# Side chains at the interface of a nanobody and alkylphosphonate utilization protein

The target was alkylphosphonate utilization protein: MENLPDCPQCNCKYVYSDGSGLICPECNFEFQPSDVEEKVYKDSNGNILVDGDTVIITQNLKVKGASSSLKKGTKVKNIRLVEPEDGVHDISCKIPGFGAMMLKTSIVKKA

The starting nanobody, numbered sequentially along the chain like the target, was: QVQLQESGGGLVQPGGSLRLSCAASGFTLSGKLMSWVRQAPGEGREWVSVIAGPEDRTYYVDSVKGRFTIARDNVKNTLYLLMDSLKSDDTAVYYCAKMVYDGRRILKYYWGQGTQVTVSS

Modelled complex:
């Protein structure tokens, strides 16, 4: 019971299972647990990241093909959280001076 | 920033059709739970249709089943609501919505500005 998701339609906290799906008692919306299963992305401090966030780089990064490192403390705006092919670089972004990049959530913190 | 922009509303006669669009930016639409919600004058918001999950499972409120179709184009990052056999009771402002969960709790809702649909003879 306590791990069932809030109703996506009315934000009711009393969603229950009838064995075949989830039901909101307030608005009668019926849905499946997989309908609300999203990968939760967390920064290095455990804060939840969403698309559009601004993050701060927490360590110097060597960028292949670049003449300089991406420095600790750099702000990166308007991130996009993705399902990467390598399973590791969950952040798609564009950084002035470096172009399009992929970052790990473990090396950023939410600004 | 995450944004949702609805369009495609208008004035139609009963029995007519409209296609609403919701352009999403700042996030990837594919696989996410997305809703169409409507609000008639003087009333609360009512959910209309939902698409969710990687298999695009769809849901409809009983009053629109068989008349409305929710779909998305993941290449264009756009959600659609195809409305057929429109009735005067369908008159409302239509919104697309996305929510963000923190575990099982809803952390935030994103709503568009809405698009007006008026069904009038």
């Amino acid at each position: 019971m306590e791990n069932l998701p809030d109703c996506p339609q009315c934000n009711c906290k009393y969603v229950y299972s009838d064995g075949s799906g989830l039901i909101c008692p307030e608005c009668n919306f019926e849905f499946q647990p997989s309908d609300v299963e999203e990968k939760v992305y967390k920064d290095s401090n455990g804060n939840i990241l969403v698309d559009g966030d601004t993050v701060i780089i927490t360590q110097n990064l060597k960028v292949k093909g670049a003449s300089s490192s991406l420095k600790k403390g750099t702000k990166v705006k308007n991130i996009r959280l993705v399902e990467p092919e390598d399973g590791v670089h969950d952040i798609s972004c564009k950084i002035p001076g470096f172009g399009a990049m992929m970052l790990k959530t473990s090396i950023v913190k939410k600004a | 920033q995450v944004q949702l922009q609805e369009s495609g509303g208008g004035l139609v006669q009963p029995g007519g059709s409209l296609r609403l669009s919701c352009a999403a930016s700042g996030f990837t639409l594919s696989g996410k739970l997305m809703s169409w919600v409507r609000q008639a004058p003087g009333e609360g918001r009512e959910w209309v249709s939902v698409i969710a999950g990687p298999e695009d499972r769809t849901y409809y409120v009983d009053s629109v089943k068989g008349r409305f179709t929710i779909a998305r184009d993941n290449v264009k990052n756009t959600l659609y609501l195809l409305m057929d056999s429109l009735k005067s009771d369908d008159t409302a402002v239509y919104y697309c919505a996305k929510m963000v969960y923190d575990g099982r709790r809803i952390l935030k809702y994103y709503w568009g500005q809405g698009t007006q649909v008026t069904v009038s003879s």

Every structure and every effect on binding described here was computed rather than measured, with outcomes resting on how a model rated the interface.

## CDR2 and CDR3 near target F29 and P8

The first mutant carried Y59W in the binder's CDR2, and predicted binding was improved. The tyrosine had rested against target F29, E30, F31 and D35, with hydrogen bonds to D35 and the Q32 backbone. Tryptophan instead lay along target N28, F29 and E30 and hydrogen-bonded to the N28 backbone, so its broad ring may have suited this strand better. Among other adjustments, binder G53 gained a backbone hydrogen bond with target D35, while binder L33 and A52 lost touch with that residue. This mutant became the current lead.

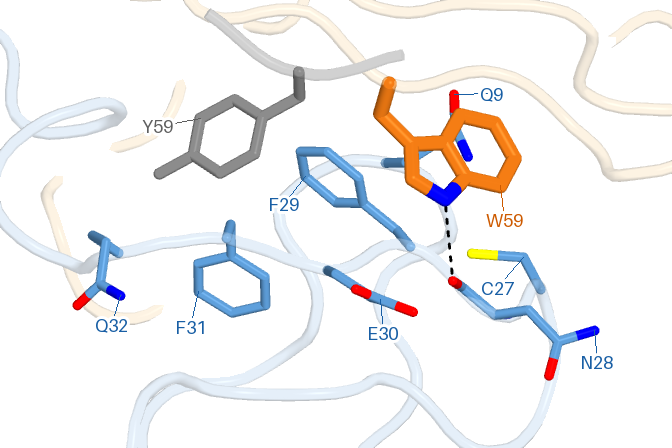
Y59W near target N28, F29 and E30, with the old side chain in gray, the new one in orange and target residues in blue. Each close-up shows one of several predicted models, with close polar atoms joined by dashes; some don't hold up in repeat predictions, and the text doesn't count them.

I106R, in CDR3, was predicted to bind far worse than the current lead. The isoleucine had sat against target P8, Q9 and N11, and its backbone had hydrogen-bonded to N11. With arginine, the model could not place the binder reliably. A long, charged side chain was probably a poor substitute for a compact hydrophobic one against this loop, and I106 stayed.

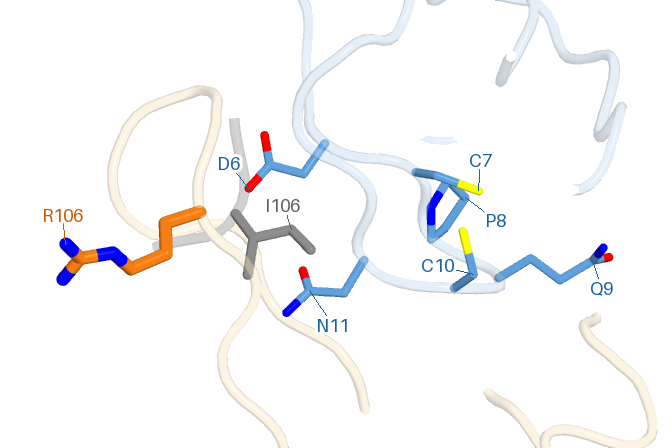
I106R beside the target loop from D6 to N11.

With W59K, predicted binding was sharply reduced. No dependable binding position emerged to compare with the tryptophan's fit along target N28, F29 and E30. Lysine can donate hydrogen bonds and might in principle pair with E30, but it has no flat ring to lay against a strand, which may have mattered more. The lead kept W59.

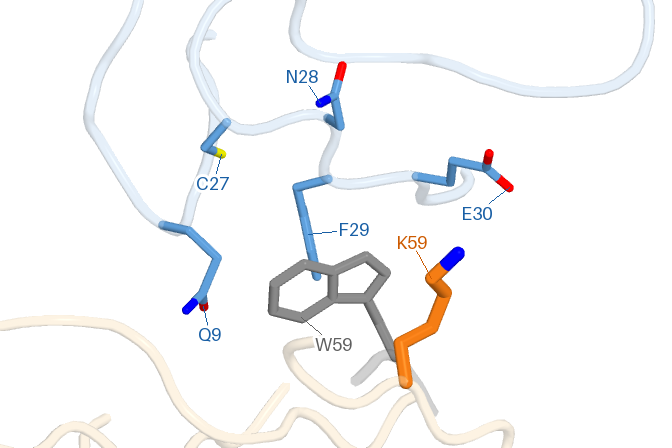
W59K with target Q9, N28, F29 and E30.

Y101F, in CDR3, was inferior by the score and was set aside. Phenylalanine preserved the ring's contacts with target P8 and V36, but it lacked the hydroxyl that had hydrogen-bonded to the target's D6 backbone. The salt bridge between binder K98 and target E38 also disappeared, and binder V2 and V100 switched partners. Since the two side chains differ by just that hydroxyl, its bond looked like a useful anchor.

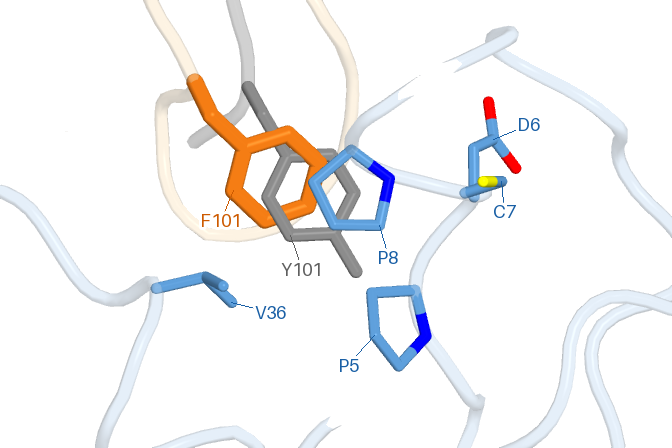
Y101F among target D6, P8 and V36.

## CDR1 and CDR3 between target P8 and E38

The CDR1 change K32Y had a strongly negative predicted effect. In the current lead, the lysine lay against target E38, whereas the mutant had no trustworthy docked structure. A flexible, positively charged side chain plausibly suited that acidic neighbour better than a bulky neutral ring, although the two had not formed a salt bridge. K32 was retained.

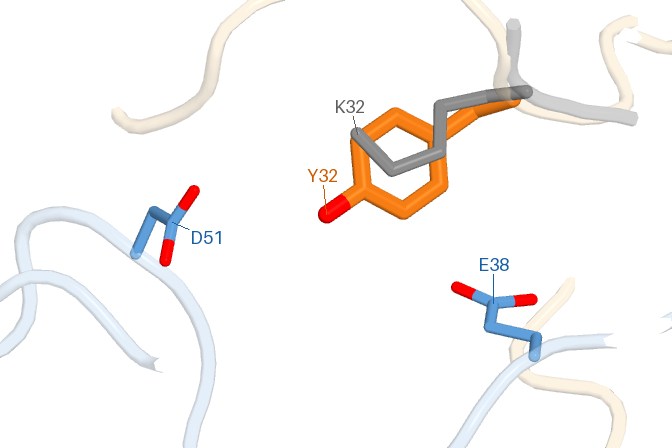
K32Y with target E38 and D51.

Y101L made the nanobody much less likely to bind, by the model, and was not kept. The tyrosine had touched target P8 and V36 while bonding to the D6 backbone, and with leucine the whole arrangement became uncertain. Leucine is hydrophobic but has neither the hydroxyl nor the ring. Set beside the milder loss with phenylalanine, this suggested that the ring had value of its own.

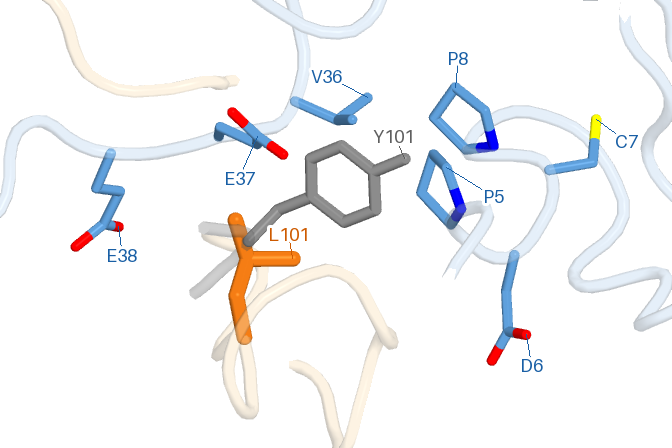
Y101L near target D6, P8, V36 and E38.

Predicted binding fell steeply with M99Y in CDR3. The methionine had only grazed target P8, Q9 and E38, so lost contacts hardly explained why the model failed to settle on a complex. One possibility is that a rigid ring could not fit a space that a pliable methionine could. The current lead was left as it was.

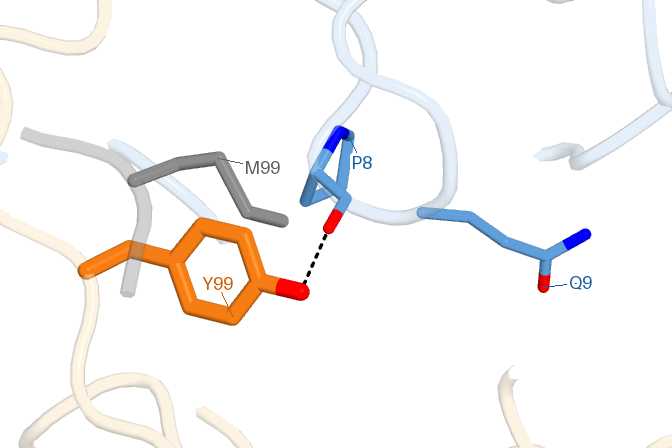
M99Y beside target P8 and Q9.

The I106G mutant was far inferior by the score. Glycine removed the side chain that had nestled against target P8, Q9 and N11, and no convincing bound structure remained. It may also have made CDR3 floppier. With arginine and glycine both faring badly, the position seemed to need moderate hydrophobic bulk, and isoleucine stayed.

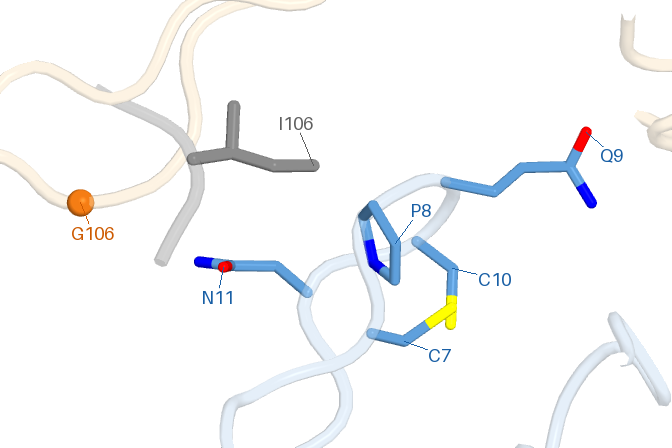
I106G laid onto the earlier design's pose, with target P8, Q9 and N11.

L33S, in CDR1, was predicted to bind much worse and was dropped. The leucine had leaned on target P8, but the serine mutant could not be positioned with confidence. A proline ring offers a nonpolar surface, which a short, polar serine would be poorly equipped to reach or cover.

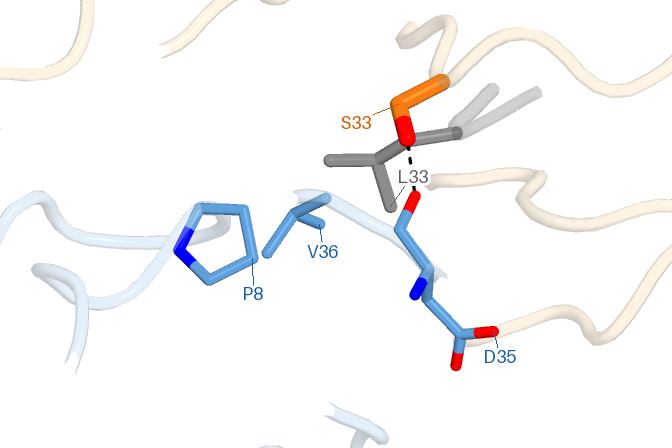
L33S near target P8, D35 and V36.

For Y101R, the predicted effect was large and negative. The tyrosine's contacts with target P8, V36 and the D6 backbone gave way to an unresolved interface. Arginine can donate hydrogen bonds, and acidic target residues lay nearby, yet this apparently did not make up for an aromatic ring holding its hydroxyl in a fixed direction. Y101 remained in the lead.

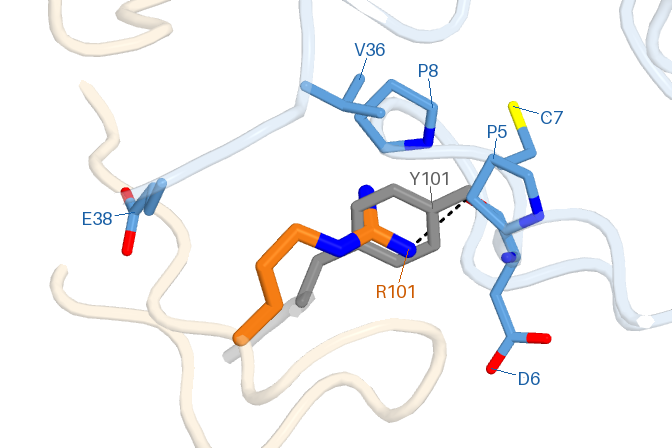
Y101R among target D6, P8, V36 and E38.

## The binder loops along the target's N-terminus and strands

R104S, in CDR3, reduced predicted binding and was not carried forward. Serine maintained the backbone-to-backbone hydrogen bond with target D6, which does not require a particular side chain. What went missing was the arginine's hydrogen bond to the backbone of target N3. With no contact changes elsewhere, the shorter reach of serine was the likeliest cause.

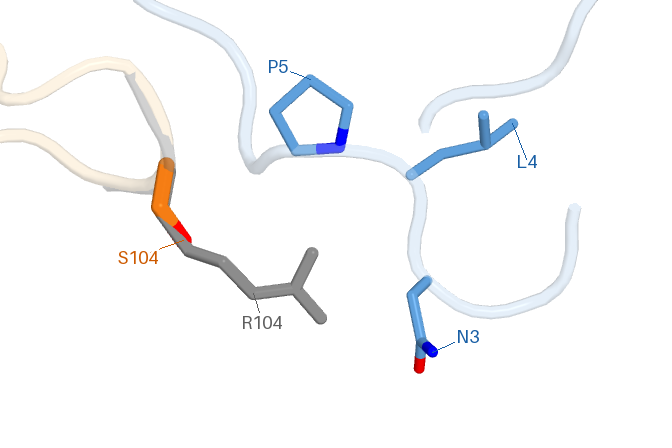
R104S beside target N3, L4 and P5.

The CDR3 mutant L107F was much less likely to bind, by the model. Leucine had made a hydrophobic contact with target V40, and phenylalanine left the binder without a reliable placement. Both side chains are nonpolar, so the trouble probably lay in the ring's size or shape. The lead kept its leucine.

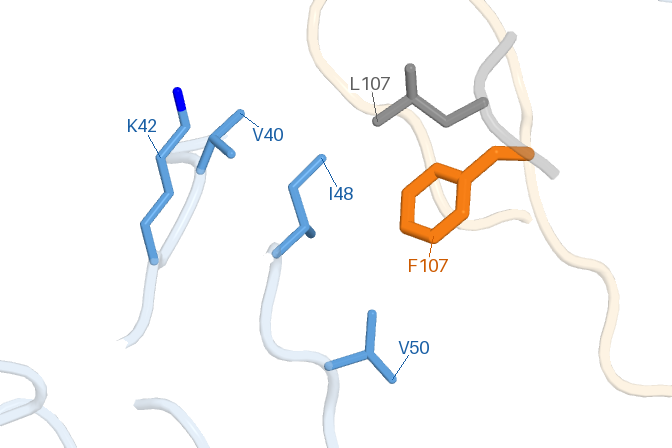
L107F with target V40, K42, I48 and V50.

W59T scored as far inferior to the current lead and was discarded. Threonine is too small to span target N28, F29 and E30 as tryptophan had, and the model found no clear alternative fit. Tyrosine and tryptophan had each supported a defined complex while lysine and threonine had not, which pointed to a preference for a large aromatic residue here.

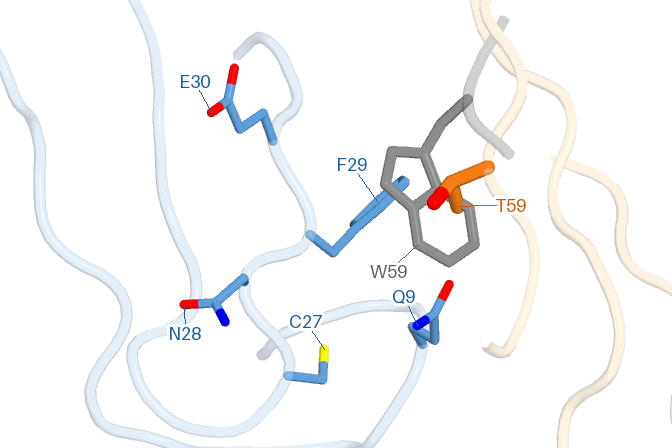
W59T next to target N28, F29 and E30.

Y109L, near the end of CDR3, was predicted to bind worse. The tyrosine had hydrogen-bonded to the backbone of target Q9, whereas leucine made no consistent contact. Binder L33 also moved from target P8 to V36, and binder S35 lost its hydrogen bond to Q9. Gains such as a backbone hydrogen bond between binder Y101 and target E38 apparently did not compensate, and Y109 stayed.

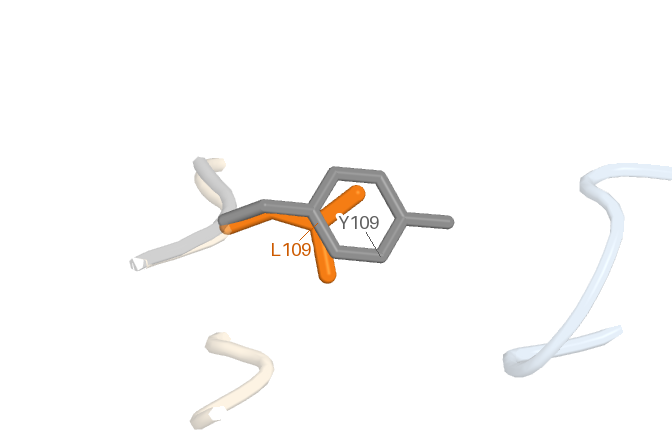
Y109L with the old binder laid onto the new pose and no target residue close enough to be drawn.

With L33V, predicted binding dropped a long way, so the lead was unchanged. The leucine had reached target P8, while the valine mutant yielded only an uncertain complex. Valine is hydrophobic too, but it is shorter and branches right beside the backbone. Together with serine, it suggested that this position needed length as well as nonpolar character.

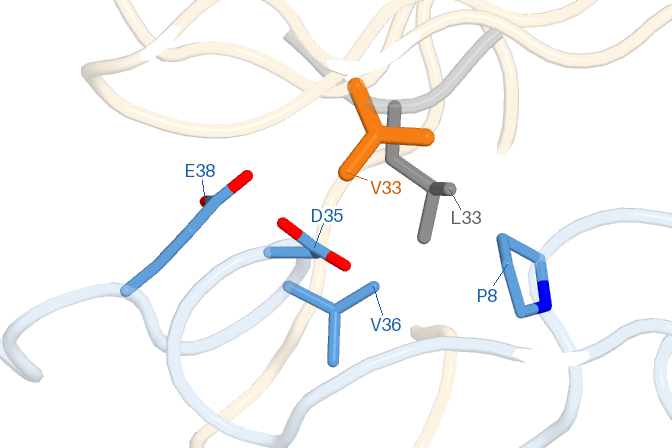
L33V near target P8, D35, V36 and E38.

## Contacts at target Y41, L81 and P8

D102V, in CDR3, was superior by the score and became the current lead. The aspartate had only brushed target E38 and V40, whereas valine settled against target Y41 and L81 as the binder shifted position. Binder K32 gained contact with target E37, and binder L33 and A52 with target D35. Losses included the hydrogen bond from binder S35 to target Q9. Replacing a negative charge near a glutamate with a side chain suited to a hydrophobic patch may have helped, though the wider rearrangement could also have contributed.

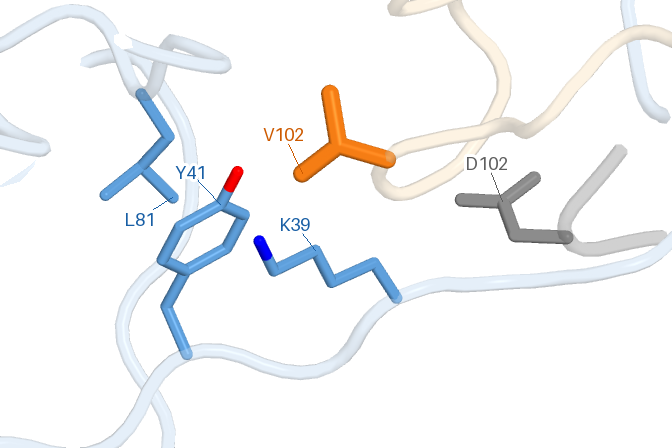
D102V with target K39, Y41 and L81, the old binder laid onto the new pose.

L107I had a strongly negative predicted effect and was not adopted. In the shifted lead, the binder's leucine lay among target K39, Y41, V82 and E83. Isoleucine has the same atoms with the branch moved closer to the backbone, yet the model could no longer dock the nanobody with confidence. As with phenylalanine in the earlier lead, shape seemed to count for more than hydrophobicity alone.

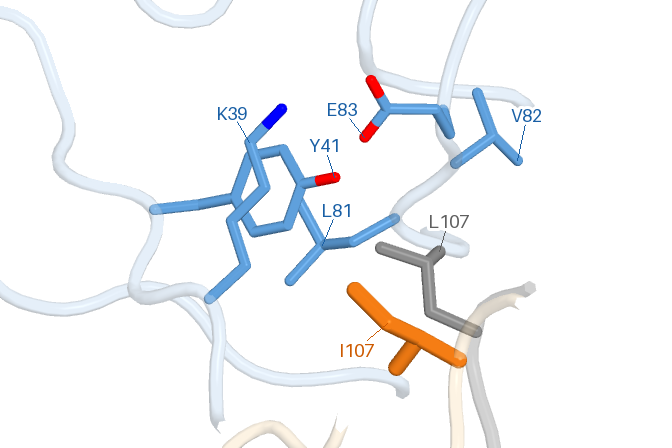
L107I laid onto the earlier design's pose, with target K39, Y41, V82 and E83.

The L33M mutant was predicted to bind better and took over as the current lead. Methionine kept the leucine's contacts with target P8 and D35 and extended to F29 and F31, although binder K108 lost contact with target E83. A longer, unbranched side chain probably let it reach those aromatic rings, which are good partners for its sulfur. That reading also fitted the poor showing of the shorter serine and valine.

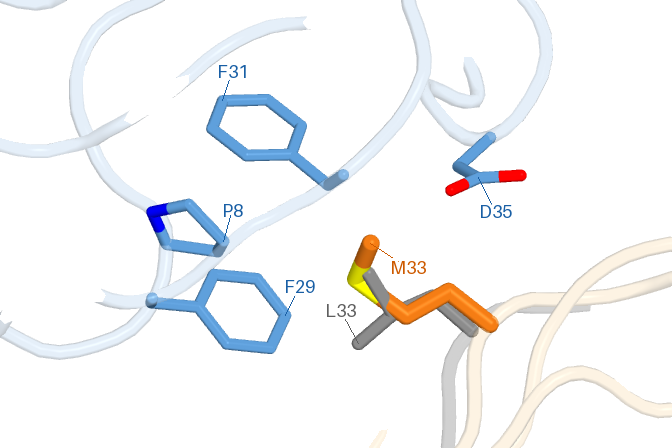
L33M among target P8, F29, F31 and D35.

Y109I greatly reduced predicted binding, and the tyrosine was retained. In this lead it had hydrogen-bonded to the backbone of target P8, and with isoleucine no credible bound arrangement appeared. Neither isoleucine nor leucine has a side chain that can make such a bond. The heavier loss here might have reflected isoleucine's branching or the different lead in which it was tested.

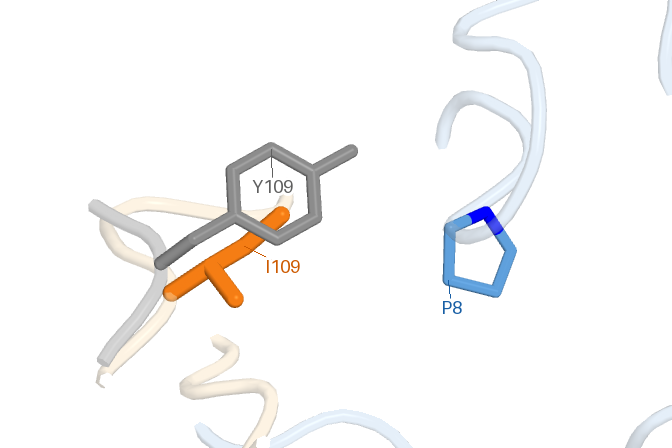
Y109I laid onto the earlier design's pose, beside target P8.

## The whole interface

The best design overall was L33M+Y59W+D102V. It was predicted to bind far better than the starting nanobody, and the model was moderately confident in its interface.

Its sequence was: QVQLQESGGGLVQPGGSLRLSCAASGFTLSGKMMSWVRQAPGEGREWVSVIAGPEDRTWYVDSVKGRFTIARDNVKNTLYLLMDSLKSDDTAVYYCAKMVYVGRRILKYYWGQGTQVTVSS

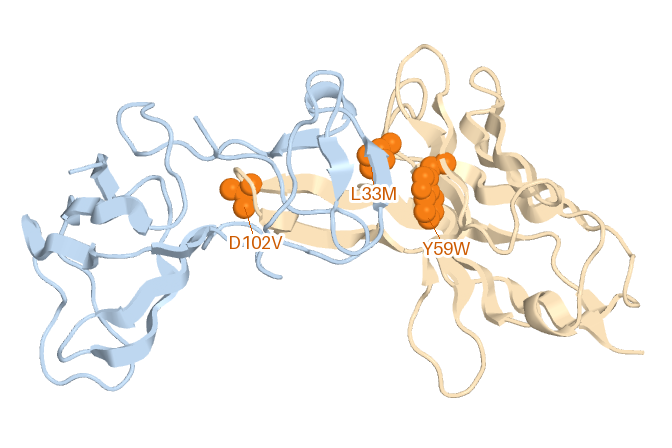
The final complex, with the target in pale blue, the binder in pale orange and the side chains from L33M+Y59W+D102V as orange spheres.

The predictions favored a binder that covered two largely nonpolar areas of the target. Around target P8, F29 and F31, they preferred a long, flexible methionine at binder position 33, a large aromatic at 59 with tryptophan the best tried, methionine over tyrosine at 99, and isoleucine at 106. Around target Y41, L81 and V82, they preferred valine to aspartate at binder position 102, and leucine to either isoleucine or phenylalanine at 107.

They also favored side chains able to hydrogen-bond to the target's backbone: tyrosine at binder positions 101 and 109, reaching target D6 and P8, and a long arginine at 104. Positive residues met acidic ones nearby, with binder K32 against target E37. Binder R57, K98 and R105 formed salt bridges with target D35, E37 and D51 respectively, though no mutant tested those positions.

By the model, the changes to avoid were shortening the side chain at binder position 33 or 104, giving up the ring at 59 or the tyrosine at 101 or 109, putting arginine or glycine at 106, and introducing an aromatic ring at 32, 99 or 107. Even swaps between similar hydrophobic residues could be costly, so the predictions favored matching each side chain's length and branching to its site.